The target is 8-oxo-dGTP diphosphatase from Planctomycetaceae.

Target sequence: MQIIGISLVEHENCYVVGIRPEGAVLAGFAEFPGGKQLLPESTSETAVRECREETGLQVEALRLLHQEQFTYEHGEVLLDFWQCKLVDGQSPDSLQAPWKWIPRNELDSYSFPPANAVVLEQIRISTPVD

Starting antibody Fv, with heavy (HC) and light (LC) chains each numbered sequentially: VH: QVQLVQSGAEVKKPGSSVKVSCKASGGTLNIYGLSWVRQAPGQGLEWMGGIEFIYGLTNYAQKFQGRVTITADESTSTAYMELSSLRSEDTAVYYCARPPYGTPHQPGKAIWGQGTMVTVSS VL: DIQMTQSPSTLSASVGDRVTITCRASQSVIRYVAWYQQKPGKAPKLLIYKASRLGSGVPSRFSGSGSGTEFTLTISSLQPDDFATYYCQQLLREPFTFGGGTKVEIK

A model of the two together, with the target as the first chain:
């Protein structure tokens, strides 16, 4: 089983998003930071570590928003989507290219892999009281 | 501009196998997320299987499980669909396709191969 | 598997008519529905994706709506070029199933 930790890094109603470069797997699609779990870490630790490695941001995992599981003849893949925030003192401007802060209400304009569909809908229908 | 070009029409006997190729050209290859879809004469579109978006794993519709194999060769920018134990009801046009995607600055596109006719007859 | 039930299977209309084709999903597909036009001997052509977004180069007389389980393709003023078969497809979960198709015949 492959286990993937994904960080949904939110700041001021924007999310950290990358566009996969040409020549890469899923070129042209948007993605959230994440990667394979490296035992003995938890998937929340995976999400935090991959976010730091890929984007330069130090974040705190707050809660598991959604889990996707796919079963294939030759294996299973588990994706854990973690809501994250910047740690105290981390500047949002430290975000490394090519990652971008995308406003929550603009996420629907991007094409993400289908595995992200449920978490994207959860983000879209969430309405702050304010 | 990416195009999907498929191999030519084939005539097969029942019980044999067919392997249809789908080559990406005119741009950077992205064979992940490709689907294989067939259409029997006078019938609708039927999703057969595809290469999963995230890790390139293959998935198949239950109807074809055990008879279909989808593979890819990144060095040649080509995906393949092989269907075994062919029957007369497997006579169809077989398509490879990329699902539609778009960005805020570009309207969405789907890319379909031209189709490959496979005829299964004694 | 998510079943897509498309209706009607055949529809006759005159040039200038407003045409409405529907798809119902057996469970929520959120807004992950595409609509295609297909003419005989040709590959399908994208019209609508994500339920309501117009595909590249598609005339504005085509529109899509819906979310959850109910989806509609509308042609606001049917043109002679719109004689074709139309398909919906859900793109939330594999297998990415299609509706059964709607053949639009121009009277």

Every structure and effect here is predicted, and none comes from measurement.

Problem: HC Thr103, in CDR-H3, grazes target Ser109. Is HC Thr103Asn predicted to reduce affinity?

Solution: Yes. The design has no reliable pose, and so faint an original contact does not explain the loss. The starting design remains the parent sequence, the best so far.

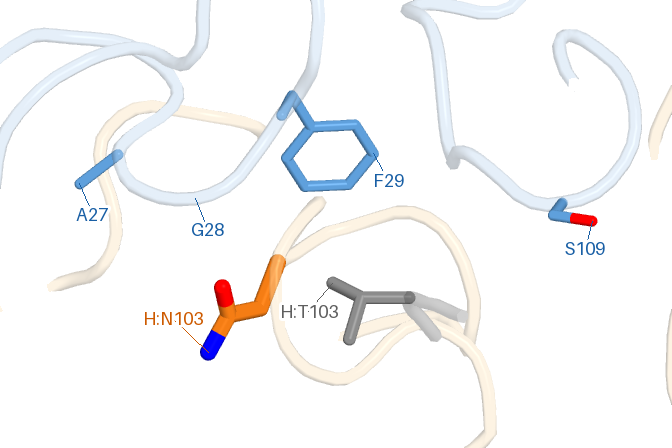
HC Thr103Asn near target Gly28 and Ser109, with the old side chain gray, the new one orange and the target blue. Only one of the repeated predictions is pictured each time, with dashes for its possible hydrogen bonds; only those that persist from model to model count as bonds in the text.

Problem: HC Tyr101, in CDR-H3, rests against target Phe29. Assess whether HC Tyr101Glu is likely to gain or lose affinity.

Solution: It is predicted to lose affinity, and its pose is uncertain. A charged carboxylate is probably a poor partner for the phenyl ring.

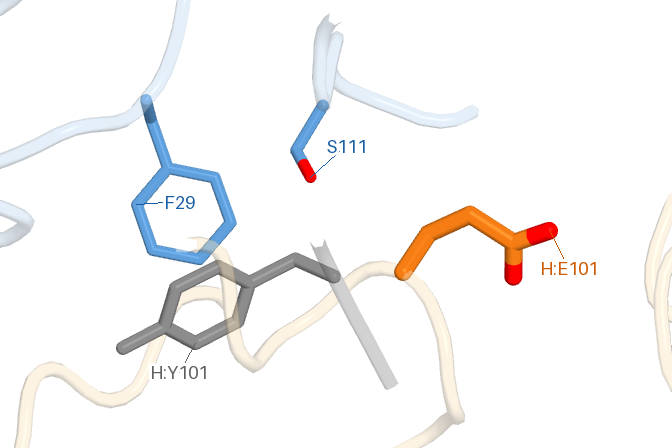
HC Tyr101Glu with target Phe29 and Ser111.

Problem: HC Asn30, in CDR-H1, touches target Leu26 and hydrogen-bonds to its backbone. LC Tyr32, in CDR-L1, meets target Ala117. Where does HC Asn30Lys + LC Tyr32Asp land relative to the parent sequence?

Solution: Far below it in predicted binding, with no dependable pose. Losing either the hydrogen bond or the ring's contact could be responsible.

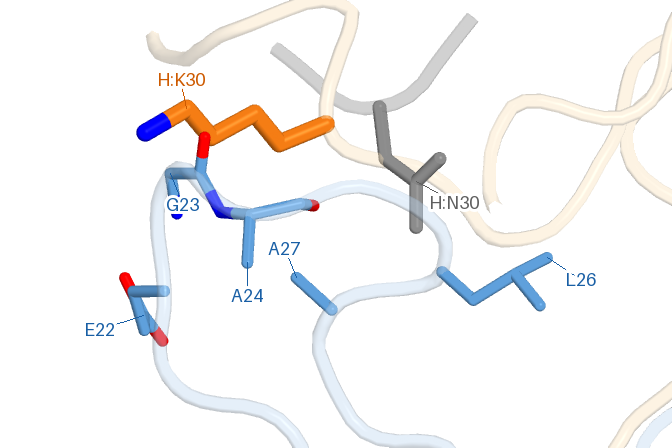
HC Asn30Lys with target Gly23, Ala24 and Leu26.

Problem: HC Leu57, in CDR-H2, lies against target Tyr72. If the parent sequence acquires HC Leu57Gln, which way would binding move?

Solution: Sharply downward, the prediction says, and the pose is unresolved. The aromatic ring likely prefers leucine's hydrocarbon to a polar amide.

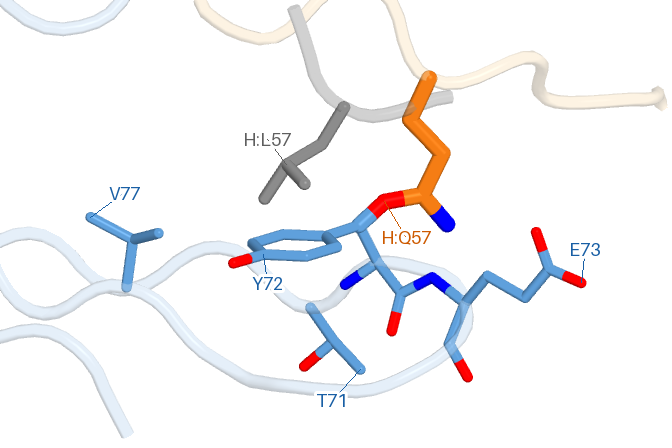
HC Leu57Gln with target Tyr72 and Val77.

Problem: HC Tyr32, in CDR-H1, contacts target Val25, and LC Tyr32 contacts target Ala117. Is HC Tyr32Trp + LC Tyr32Asp likely to strengthen binding?

Solution: No, predicted binding weakens greatly, and no pose is trustworthy. The aspartate is a suspect, being shared with the earlier pair, but tryptophan may also crowd Val25.

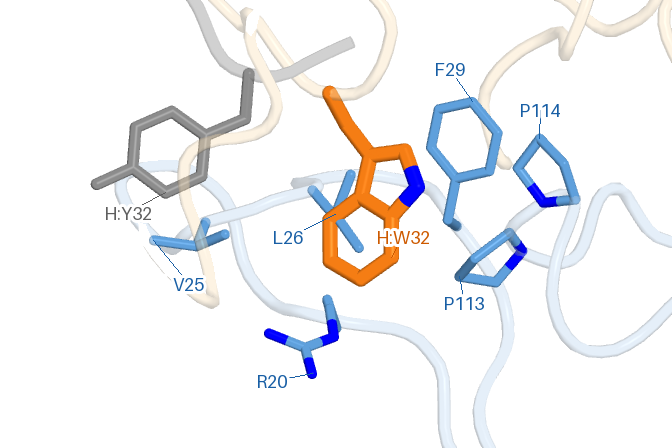
HC Tyr32Trp with target Val25 and Leu26.

Problem: HC Tyr32 touches target Val25, while HC Phe53, in CDR-H2, sits against target Leu26, Phe29, Pro113 and Pro114. Could HC Tyr32Leu + HC Phe53Asn cost the binder some grip?

Solution: No, the predicted grip tightens, and this becomes the parent sequence. HC Leu32 keeps Val25, and HC Asn53 touches and hydrogen-bonds to target Tyr72. HC Asn30 gains a hydrogen bond to the backbone of target Gly23. The smaller side chains may let the loops settle differently, though neither swap can be credited alone.

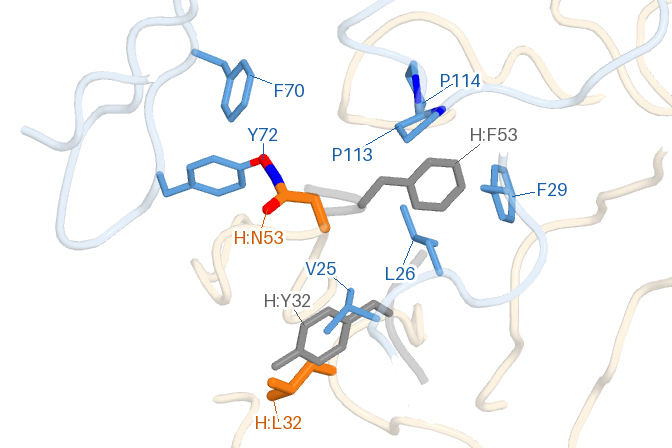
HC Tyr32Leu + HC Phe53Asn with target Val25, Leu26, Phe29 and Tyr72.

Problem: HC Thr103 now brushes target Gly28, Ser109 and Tyr110. Is HC Thr103Trp predicted to reduce affinity?

Solution: Yes, severely. Tryptophan reaches target Ile19 and hydrogen-bonds to the Gly28 backbone, but HC Asn30 loses target Ala24 and Val25, and HC Tyr101 loses Gly28. Its bulk seems to displace other contacts.

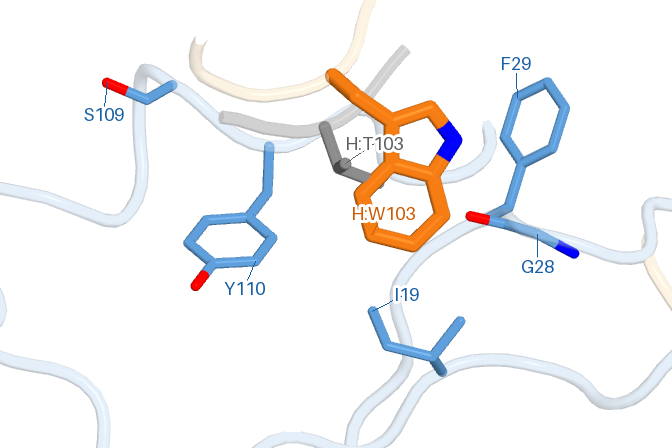
HC Thr103Trp with target Ile19, Gly28 and Tyr110.

Problem: HC Thr58, in CDR-H2, shares a backbone-to-backbone hydrogen bond with target Glu73. Assess whether HC Thr58Ala is likely to gain or lose affinity.

Solution: It is predicted to gain affinity and joins the parent sequence. The bond persists, so the contacts do not explain the gain. An unbranched side chain may accommodate that backbone pairing more easily.

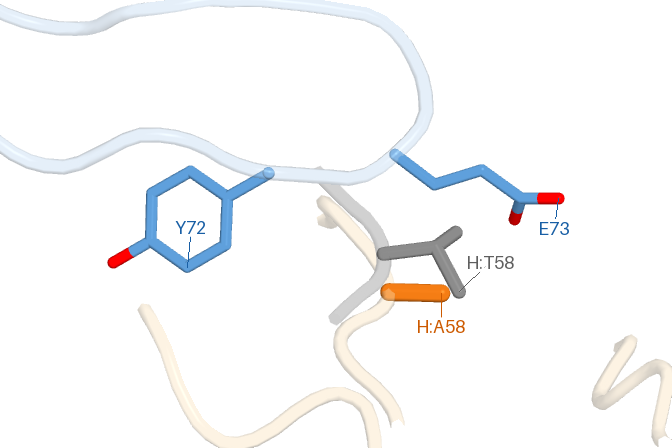
HC Thr58Ala with target Tyr72 and Glu73.

Problem: HC Thr103 now rests on target Tyr110. Where does HC Thr103Asn land relative to the current parent sequence?

Solution: Above it in predicted binding, and the swap is kept. Asparagine holds the same contact, leaving the cause unclear. This swap scored worse in the starting design, so its value apparently depends on the intervening changes.

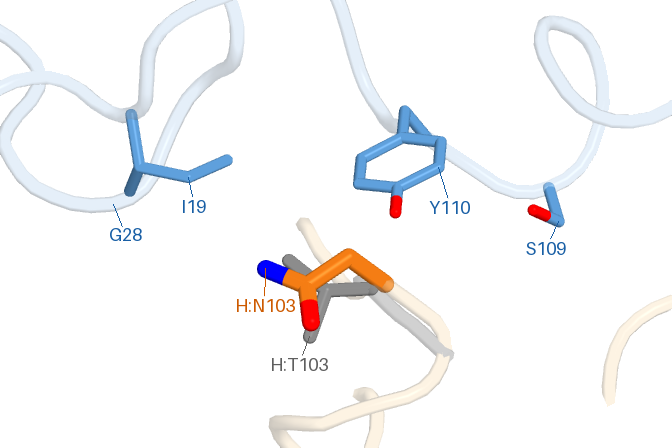
HC Thr103Asn with target Gly28 and Tyr110.

Problem: HC Gly33, in CDR-H1, skims target Val25 and Leu26. HC Pro100, in CDR-H3, skims target Phe29. With HC Gly33Ile + HC Pro100Asn, which way would binding move?

Solution: Steeply downward, by prediction. Isoleucine meets Leu26, asparagine finds no steady partner, and the hold on target Glu22, Gly23 and Ala24 slips. Crowding at HC 33 or a loosened CDR-H3 could be the cause.

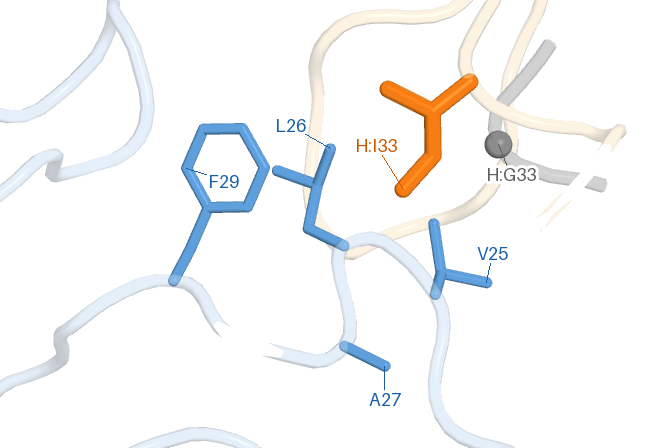
HC Gly33Ile with target Val25 and Leu26.

Problem: HC Asn53 contacts target Tyr72, and HC Ala58 pairs with the backbone of target Glu73. Is HC Asn53Ala + HC Ala58Val likely to strengthen binding?

Solution: No, it probably weakens it. HC Ala53 touches target Leu26 instead, and HC Val58 loses the backbone pairing. HC Asn59 also loses its bond to the backbone of target Thr71. These missing hydrogen bonds plausibly explain the decline.

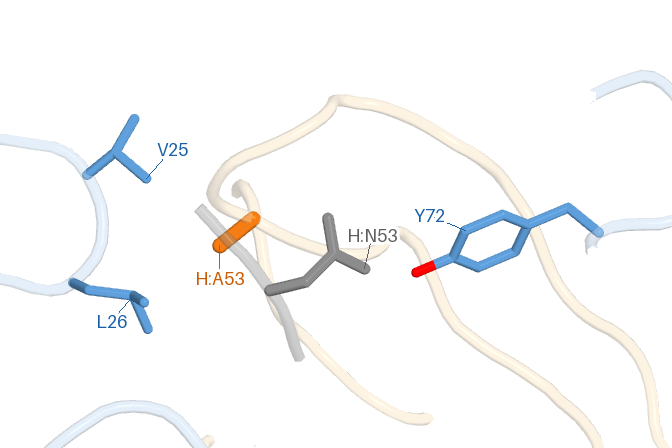
HC Asn53Ala with target Leu26 and Tyr72.

Problem: HC Asn103 touches target Tyr110. LC Ile30, in CDR-L1, lies along target Ala117 and Glu121, on a helix. Could HC Asn103Leu + LC Ile30His cost the binder some grip?

Solution: Yes, the predicted grip loosens greatly, and the design cannot be placed reliably. Leucine may suit its site poorly, or histidine may spoil the fit against the helix.

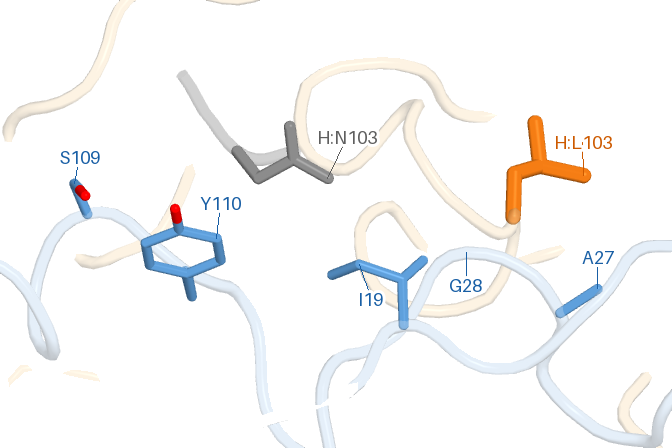
HC Asn103Leu with target Gly28 and Tyr110.

Problem: HC Gln106, in CDR-H3, grazes target Gly28, and LC Tyr32 covers target Pro114 and Ala117. Is HC Gln106Lys + LC Tyr32Glu predicted to reduce affinity?

Solution: No, it stays about level, and the parent sequence stands. Lysine forms a salt bridge with target Glu22. Glutamate keeps only Ala117, and LC Lys50 loses a bond to the backbone of target Asp108. Gains and losses may cancel.

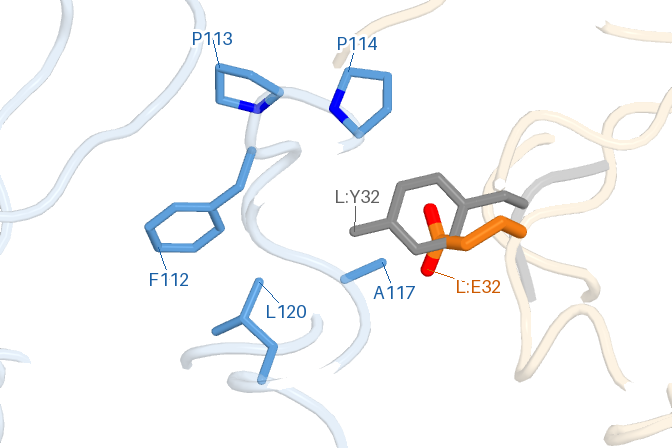
LC Tyr32Glu with target Pro114 and Ala117.

Problem: HC Gly33 brushes target Val25 and Leu26, while LC Leu91, in CDR-L3, brushes target Pro114. Assess whether HC Gly33Ala + LC Leu91Arg is likely to gain or lose affinity.

Solution: It is predicted to gain, and both swaps enter the parent sequence. Alanine settles against Leu26, arginine remains marginal, and HC Asn103 gains a hydrogen bond to the backbone of target Gly28. The methyl may fill a small gap, though its contribution is not isolated.

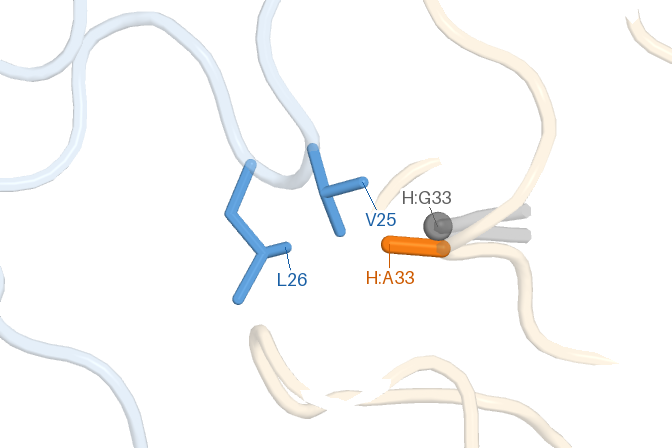
HC Gly33Ala with target Val25 and Leu26.

Problem: HC Ala33 contacts target Leu26. HC Asn59, in CDR-H2, touches target Tyr72 and hydrogen-bonds to the backbone of target Thr71. Where does HC Ala33Trp + HC Asn59Arg land relative to the parent sequence?

Solution: Far below it in predicted binding. Tryptophan adds contact with target Phe29, while arginine keeps Tyr72 but loses the hydrogen bond. That loss or excess bulk at HC 33 may be to blame.

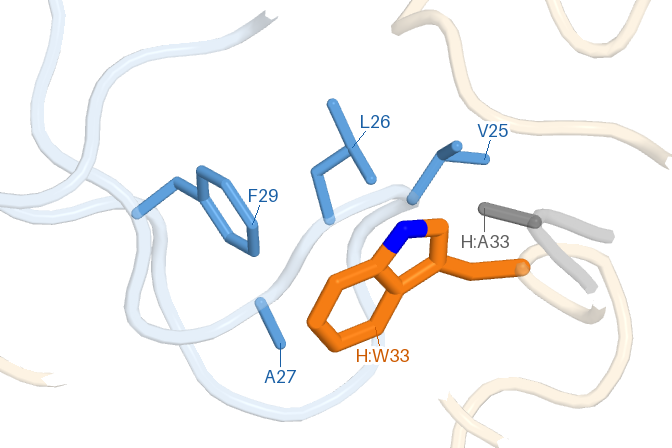
HC Ala33Trp with target Leu26 and Phe29.

Problem: HC Ile54, in CDR-H2, leans on target Arg20 and Leu26. With HC Ile54Thr, which way would binding move?

Solution: Probably nowhere, so the parent sequence stays. Threonine keeps Arg20 and gives up Leu26, suggesting that this second contact adds little.

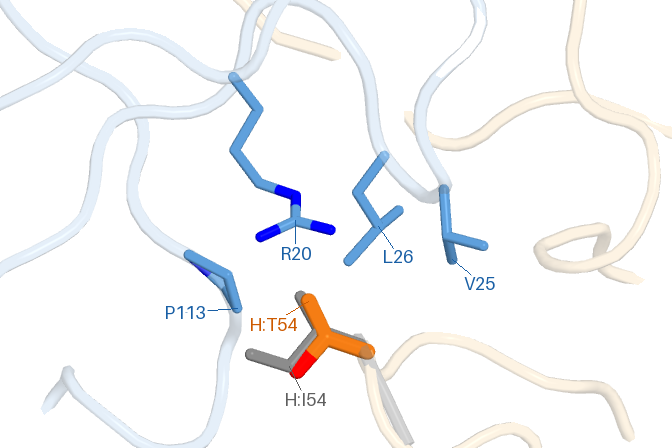
HC Ile54Thr with target Arg20 and Leu26.

Problem: HC Pro104, in CDR-H3, rests on target Ser109 and Tyr110. LC Glu94, in CDR-L3, grazes target Tyr72. Is HC Pro104Ser + LC Glu94Val likely to strengthen binding?

Solution: No, it probably weakens it. Serine keeps Tyr110 and bonds backbone to backbone with target Gly28, but HC Asn103 loses its own bond there. Valine makes no lasting contact. Proline's rigidity may help shape the loop.

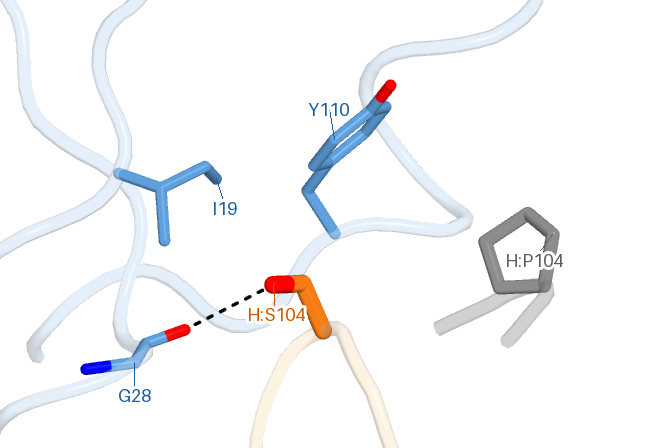
HC Pro104Ser with target Gly28 and Tyr110.

The best design carries HC Tyr32Leu + HC Gly33Ala + HC Phe53Asn + HC Thr58Ala + HC Thr103Asn + LC Leu91Arg. It is predicted to bind far better than the start, with a confidently modelled interface.

Final sequence: VH: QVQLVQSGAEVKKPGSSVKVSCKASGGTLNILALSWVRQAPGQGLEWMGGIENIYGLANYAQKFQGRVTITADESTSTAYMELSSLRSEDTAVYYCARPPYGNPHQPGKAIWGQGTMVTVSS VL: DIQMTQSPSTLSASVGDRVTITCRASQSVIRYVAWYQQKPGKAPKLLIYKASRLGSGVPSRFSGSGSGTEFTLTISSLQPDDFATYYCQQRLREPFTFGGGTKVEIK

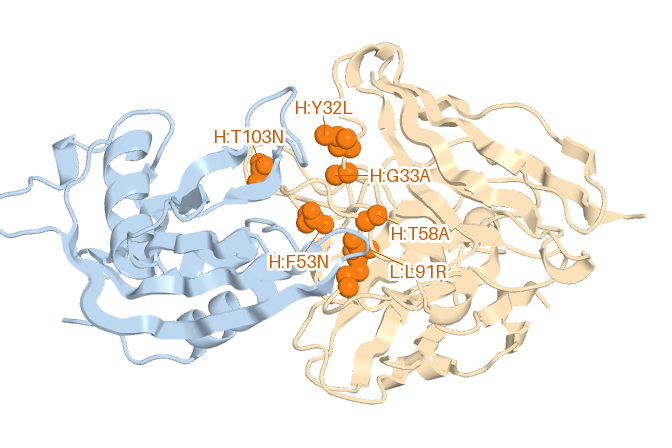
The final complex, with the target pale blue, the binder pale orange and the changed side chains as orange spheres.

Against the target's Gly23 to Leu26 loop, the predictions favor a hydrogen-bonding asparagine at HC 30, leucine at HC 32 and a small alanine at HC 33. Around target Thr71 to Glu73, they favor hydrophobic HC Leu57, asparagines at HC 53 and 59, and alanine at HC 58 with its backbone pairing intact. Target Phe29 suits aromatic HC Tyr101, while target Gly28 and Tyr110 suit HC Asn103 beside HC Pro104, once the other heavy-chain swaps are present. LC Arg31, Lys50 and Arg53 supply positive charge to target Asp108 in the model, though none is varied here.

The predictions disfavor glutamate at HC 101, glutamine at HC 57 and tryptophan at HC 103. Large residues at HC 33 and aspartate at LC 32 also look risky, although they appear only in paired swaps. An added contact seems to help little when it comes at the expense of existing hydrogen bonds to the target's backbone.